Mutations in an antibody Fv modelled against a Lachnospiraceae cupin

The starting design was an antibody Fv that sat across loops and strand segments of its target, a cupin from Lachnospiraceae. Its heavy chain met a largely polar, charged stretch, while its light chain covered a more hydrophobic patch alongside. All structures and effects described here are predictions from a structural model and have not been verified by measurement.

Target sequence: MKKYSWDGKKGFGVFEESGQWRIAHHVYEETVNGMAAAGTWGIHRDSDEVFVLIRGSAALAVKGAEEDGRMSVFQLEKKQIYMVEAGEPHILILKEDTEVLVIENRNMDNSVKFAAQPEEKEKIETFMKGDIVA

Starting design: VH: EVQLQQPGPVLVKPGASVRMSCKASGYTSTSLRINWVKQSHGKSLEWIGIISDHSVSAKYNQKFKGKATLTVDTSSSTAYMELNSLTSEDSAVYYCTRKTWDGYSGEYKVYWGQGTSVTVSS VL: DVVLTQTPLSLPVNIGDQASISCKSTKSLLYVGFITFLDWYLQKPGQSPQLLIYLASNRKSGVPDRFSGSGSGTDFTLKISRVEAEDLGVYYCFQDFNGYTFGSGTKLEIK

Numbering is sequential along each chain and follows no antibody scheme. Binder residues are marked heavy or light, and all others belong to the target. Each mutant was built on and compared with the working design, the best obtained up to that point.

The first mutant was light G33→Q + light F37→Q + light F97→L. The glycine had no lasting contact, light F37 lay against R45 and V112, and the light F97 backbone hydrogen-bonded to R45. The mutant was predicted to perform far below the starting design. It could not be placed reliably on the target, so no contacts were available to explain the loss.

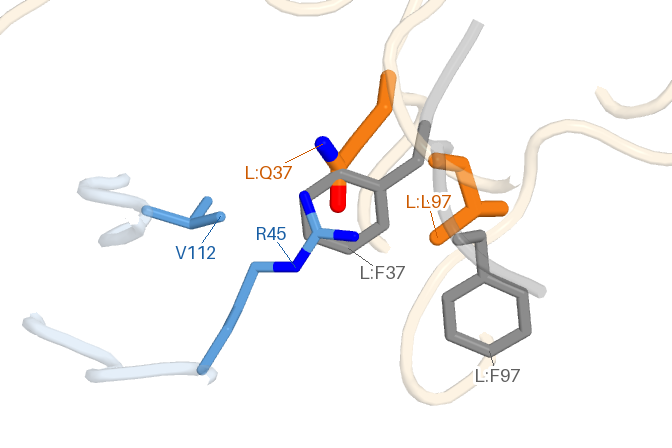
Light F37→Q and light F97→L beside R45 and V112, with old side chains in gray, new ones in orange and target residues in blue. Dashes in these pictures mark polar contacts in a single prediction; the discussion ignores those that don't recur across predictions.

Light V32→Y enlarged a residue that rested on A65. This form was expected to grip the target less tightly. The tyrosine reached I43, A65 and P89 and hydrogen-bonded to the G87 backbone, but light Y31 lost its packing against G87, and heavy W101 lost its backbone bond to D109 and its contact with V112. The ring probably made room for itself at the expense of existing contacts.

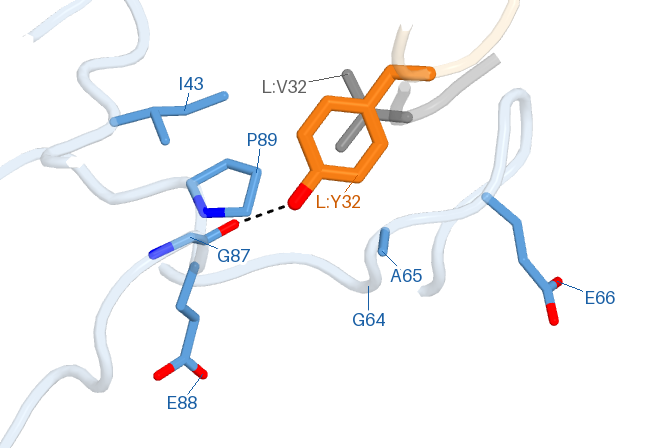
Light V32→Y among target residues including I43, A65, G87 and P89.

Heavy T100→R replaced a threonine that touched and hydrogen-bonded to D109. Bearing this mutation, the binder was predicted to bind more strongly, and it became the working design. The arginine lay against D109 without the hydrogen bond. A positive charge near this acidic residue may have helped, although no salt bridge was seen.

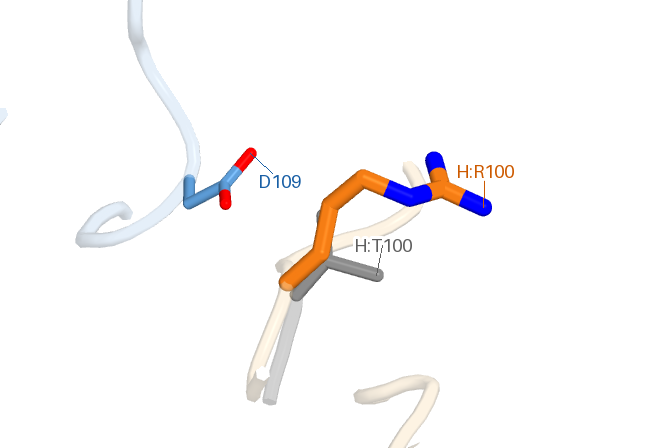
Heavy T100→R next to D109.

Heavy T30→Y altered a residue that hydrogen-bonded to R106. The computed result was weaker binding. The tyrosine only grazed R106, and neighbouring heavy S29 lost a hydrogen bond to E17, suggesting that a short polar side chain fitted this spot better.

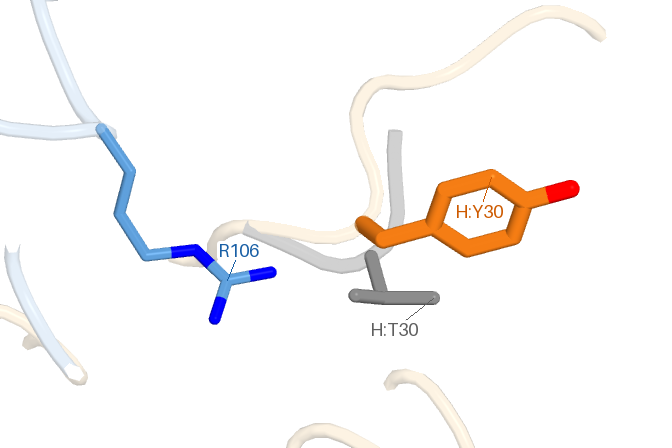
Heavy T30→Y next to R106.

Heavy S31→Y changed a serine that nestled against R106 and N107 and hydrogen-bonded to the latter. The mutation greatly hurt predicted binding. Tyrosine still touched both residues but lost the bond, and heavy R33 no longer packed against N107 or D109. The site appeared to need a hydroxyl held close to the backbone, with little room for a ring.

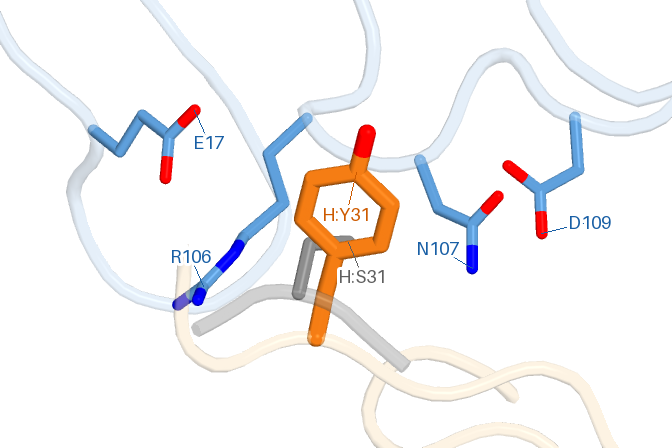
Heavy S31→Y with E17, R106, N107 and D109.

Heavy D53→L exchanged an aspartate lying against R106 for a nonpolar residue of similar size. For modelled binding, this was strongly detrimental. Leucine made no persistent target contact, and heavy R33 lost its packing against D109 and N110. The negative charge had probably complemented R106.

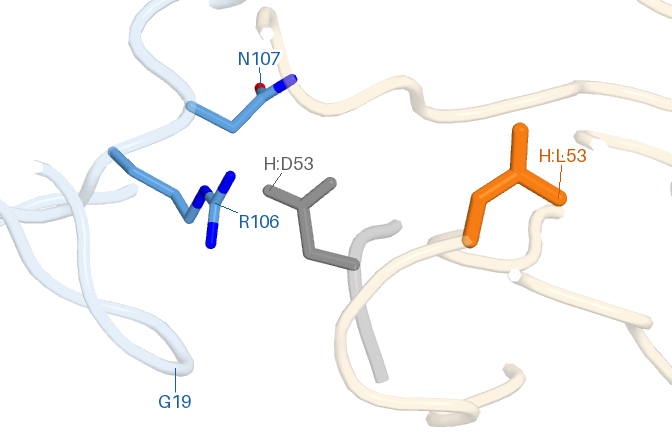
Heavy D53→L with G19, R106 and N107.

Heavy T30→Y + heavy H54→S + heavy K99→F replaced residues that, respectively, hydrogen-bonded to R106, touched and hydrogen-bonded to Q20, and brushed D109. In the model, this mutant fell far short of the working design. All three new residues made only glancing contact, and hydrogen bonds from heavy Y108 to S111 and from light F97 to R45 disappeared. Heavy T30→Y had been unfavorable alone and may have contributed, but the shares of the other mutations were unresolved.

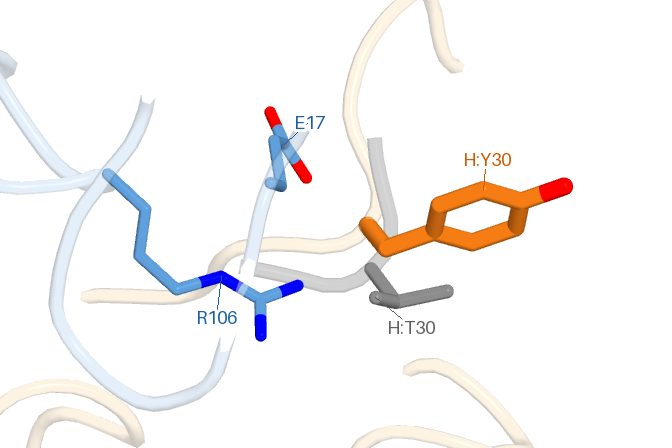
Heavy T30→Y with E17 and R106.

The next mutant was heavy R33→N + heavy R100→G + light F97→L. Heavy R33 formed a salt bridge with D46 and lay along N107, D109 and N110; heavy R100 touched D109; and the light F97 backbone bonded to R45. This form was predicted to hold the target far less tightly. The model found no dependable arrangement for the complex. Removing two positive charges from beside acidic target residues was a plausible cause, though no mutation could be singled out.

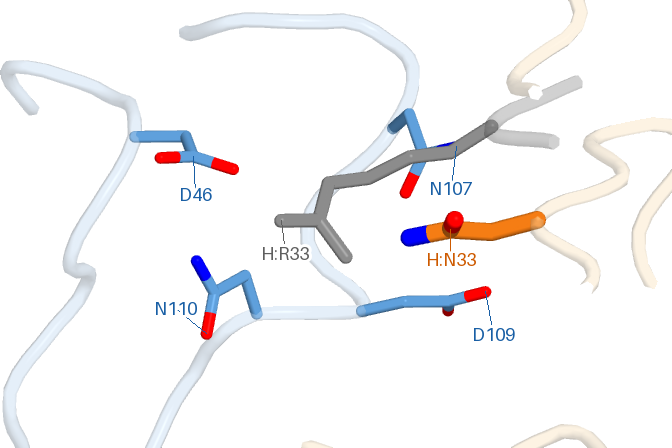
Heavy R33→N with D46, N107, D109 and N110.

Light I35→Q put a polar amide where isoleucine leaned on F114. With this mutation, the binder was expected to bind less strongly. Glutamine still touched F114, so lost contacts did not explain the result. A branched hydrocarbon may simply have been the better partner for the aromatic ring.

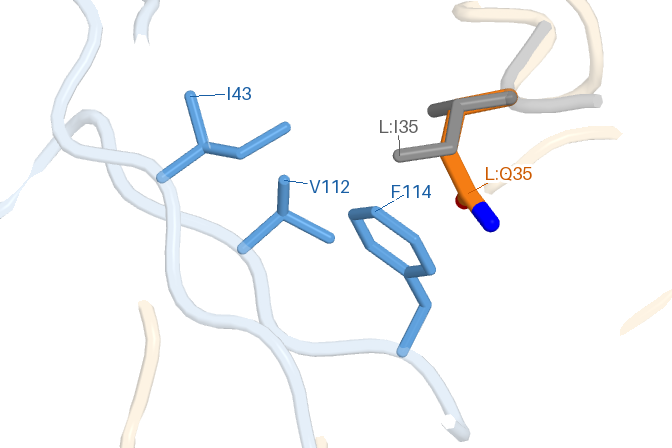
Light I35→Q with I43, V112 and F114.

Heavy H54→N + heavy G106→N + light F34→L changed the histidine bonded to Q20, a glycine with no stable contact, and a phenylalanine resting on F114. The combination was computed to bind better, and all three mutations joined heavy T100→R in the working design. Heavy N54 left Q20 to sit against N105 and N107, hydrogen-bonding to the backbones of R106 and N107. Heavy N106 only skimmed K113, light L34 kept the contact with F114, and light V32 gained one. The new backbone bonds offered the likeliest explanation, but none of these mutations was tested alone.

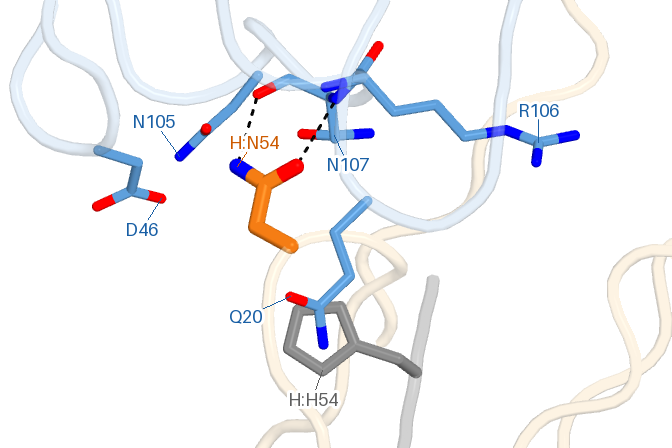
Heavy H54→N with Q20, D46, N105, R106 and N107, with the previous binder laid onto the new pose.

Heavy S31→T + heavy R100→G + light Y31→H altered the serine bonded to N107, the arginine beside D109, and a tyrosine that covered I43 and A65 while bonding to the G87 backbone. Together they severely hurt modelled binding. The threonine bonded to D109 instead of N107, and the glycine scarcely reached D109 or S111. The histidine kept the G87 bond but gave up I43 and A65. Reduced packing on both chains and the loss of a positive charge could all have contributed.

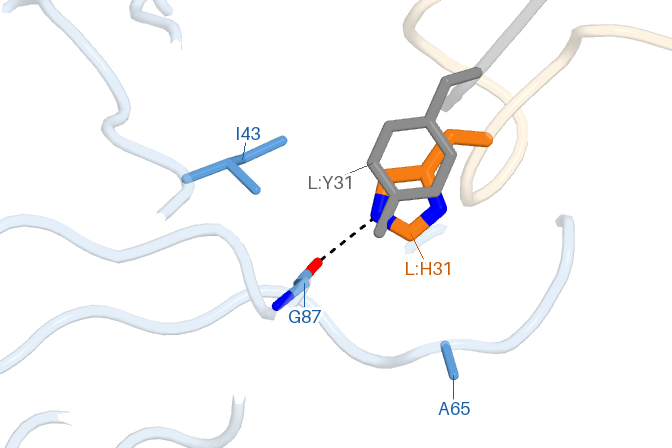
Light Y31→H with I43, A65 and G87.

In heavy K99→Q + heavy N106→Q + light V32→G, the first two residues had only marginal contact, with D109 and K113 respectively, whereas the valine touched A65 and F114 and shared a backbone hydrogen bond with A65. The set was highly detrimental to predicted binding. Heavy Q99 remained marginal, heavy Q106 had no regular partner, and light G32 moved its backbone bond to E67 and lost the packing. Removal of the valine seemed the most probable cause, although it was not isolated.

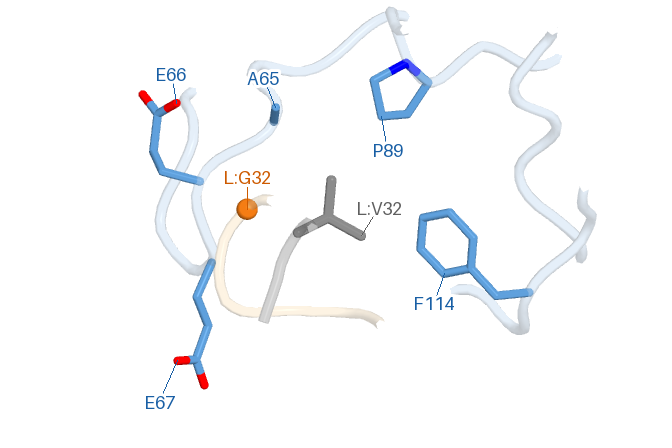
Light V32→G with A65, E66, E67, P89 and F114.

Heavy R33→N was then assessed alone, replacing the arginine that bridged to D46 and ran along N107, D109 and N110. The mutant was predicted to underperform the working design by a wide margin. Asparagine kept only the D109 contact, and heavy D53 and heavy N54 each lost an interaction with R106. Both the reach and the charge of arginine appeared to matter.

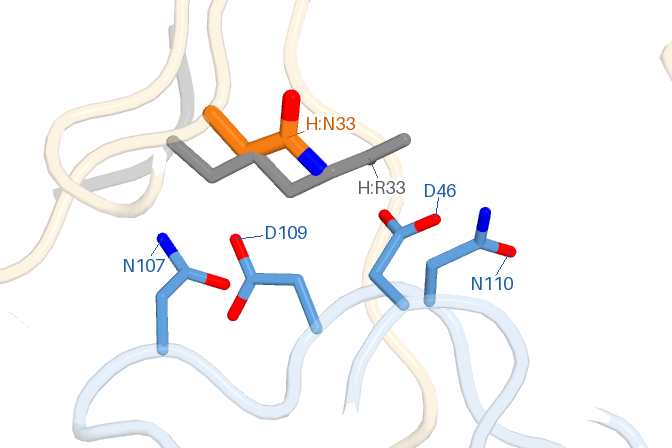
Heavy R33→N beside D46, N107, D109 and N110.

Light D96→A changed a residue whose backbone hydrogen-bonded to R45. This form had a weaker predicted grip. The backbone bond survived, but light Y31 lost its bond to G87 and light V32 its contact with F114. The aspartate had formed a salt bridge with R45 in the starting design, so some charge attraction may have persisted in the working design even without that bridge.

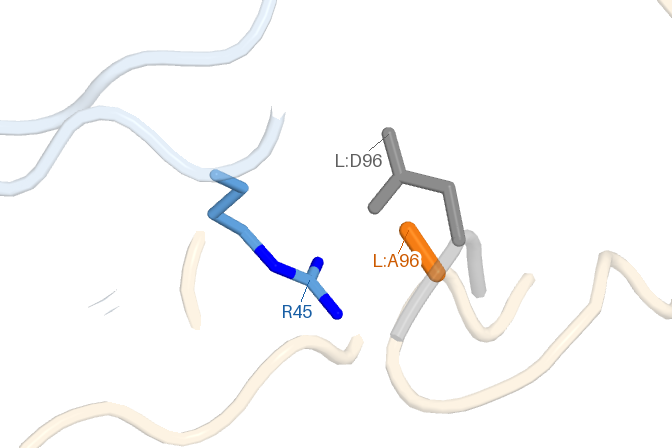
Light D96→A next to R45.

Heavy R33→N + heavy D53→T + heavy Y108→Q replaced the arginine paired with D46, an aspartate by then salt-bridged to R106, and a tyrosine bonded to the S111 backbone. Carrying these mutations, the binder was expected to bind much less strongly. The asparagine hydrogen-bonded to N107 and, through its backbone, to D109, but the threonine made no consistent contact and the glutamine merely brushed S111 and V112. Heavy N54 also lost its bonds to the target backbone. The new hydrogen bonds presumably could not offset these losses and the missing charge pairs.

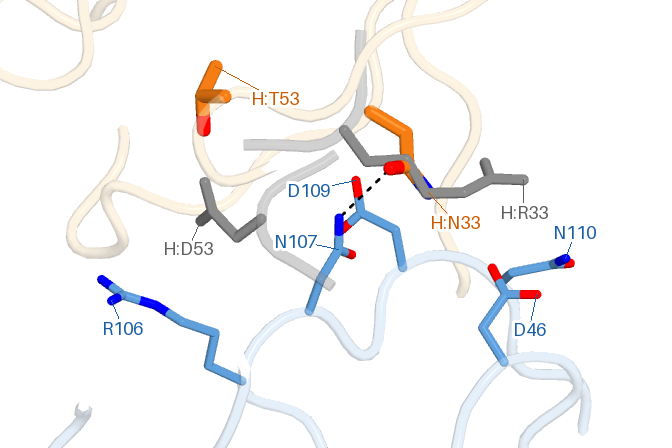
Heavy R33→N and heavy D53→T with D46, R106, N107, D109 and N110.

The best design overall carried heavy H54→N + heavy T100→R + heavy G106→N + light F34→L. It was predicted to bind far better than the starting design, and its interface was modelled with confidence.

Final design: VH: EVQLQQPGPVLVKPGASVRMSCKASGYTSTSLRINWVKQSHGKSLEWIGIISDNSVSAKYNQKFKGKATLTVDTSSSTAYMELNSLTSEDSAVYYCTRKRWDGYSNEYKVYWGQGTSVTVSS VL: DVVLTQTPLSLPVNIGDQASISCKSTKSLLYVGLITFLDWYLQKPGQSPQLLIYLASNRKSGVPDRFSGSGSGTDFTLKISRVEAEDLGVYYCFQDFNGYTFGSGTKLEIK

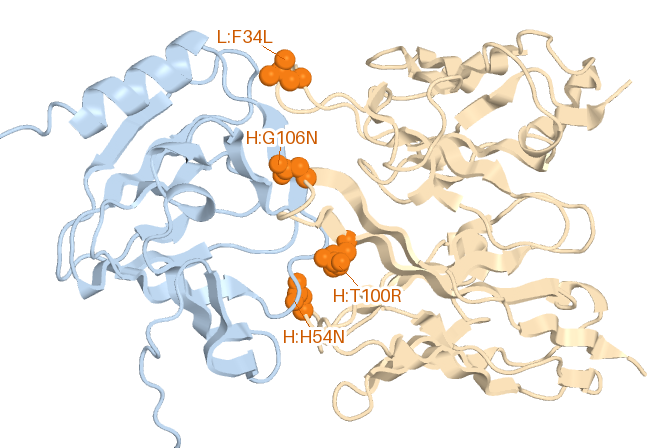
The whole final complex, with the target in pale blue, the binder in pale orange and side chains that differ from the start as orange spheres.

On the heavy chain, the predictions favored complementary charges: arginine at heavy 33 for D46, aspartate at heavy 53 for R106, and arginine at heavy 100 beside D109. Around R106 and N107 they favored compact hydrogen-bonding side chains, namely heavy T30, heavy S31 and, with support only from a combined mutant, heavy N54. Heavy R98, heavy W101 and heavy Y108 also held the stretch from D109 to K113, but were never varied individually.

On the light chain, the predictions favored medium-sized aliphatic residues at light 32, light 35 and possibly light 34 against the patch of A65, V112 and F114, along with aspartate at light 96 near R45. Aromatic light Y31 and light F37 covered I43 and R45, respectively, though both were changed only in combinations. The modelled results argued against bulky rings at heavy 30, heavy 31 and light 32, a polar residue at light 35, and removal of the complementary charges, even when a mutant gained contacts elsewhere.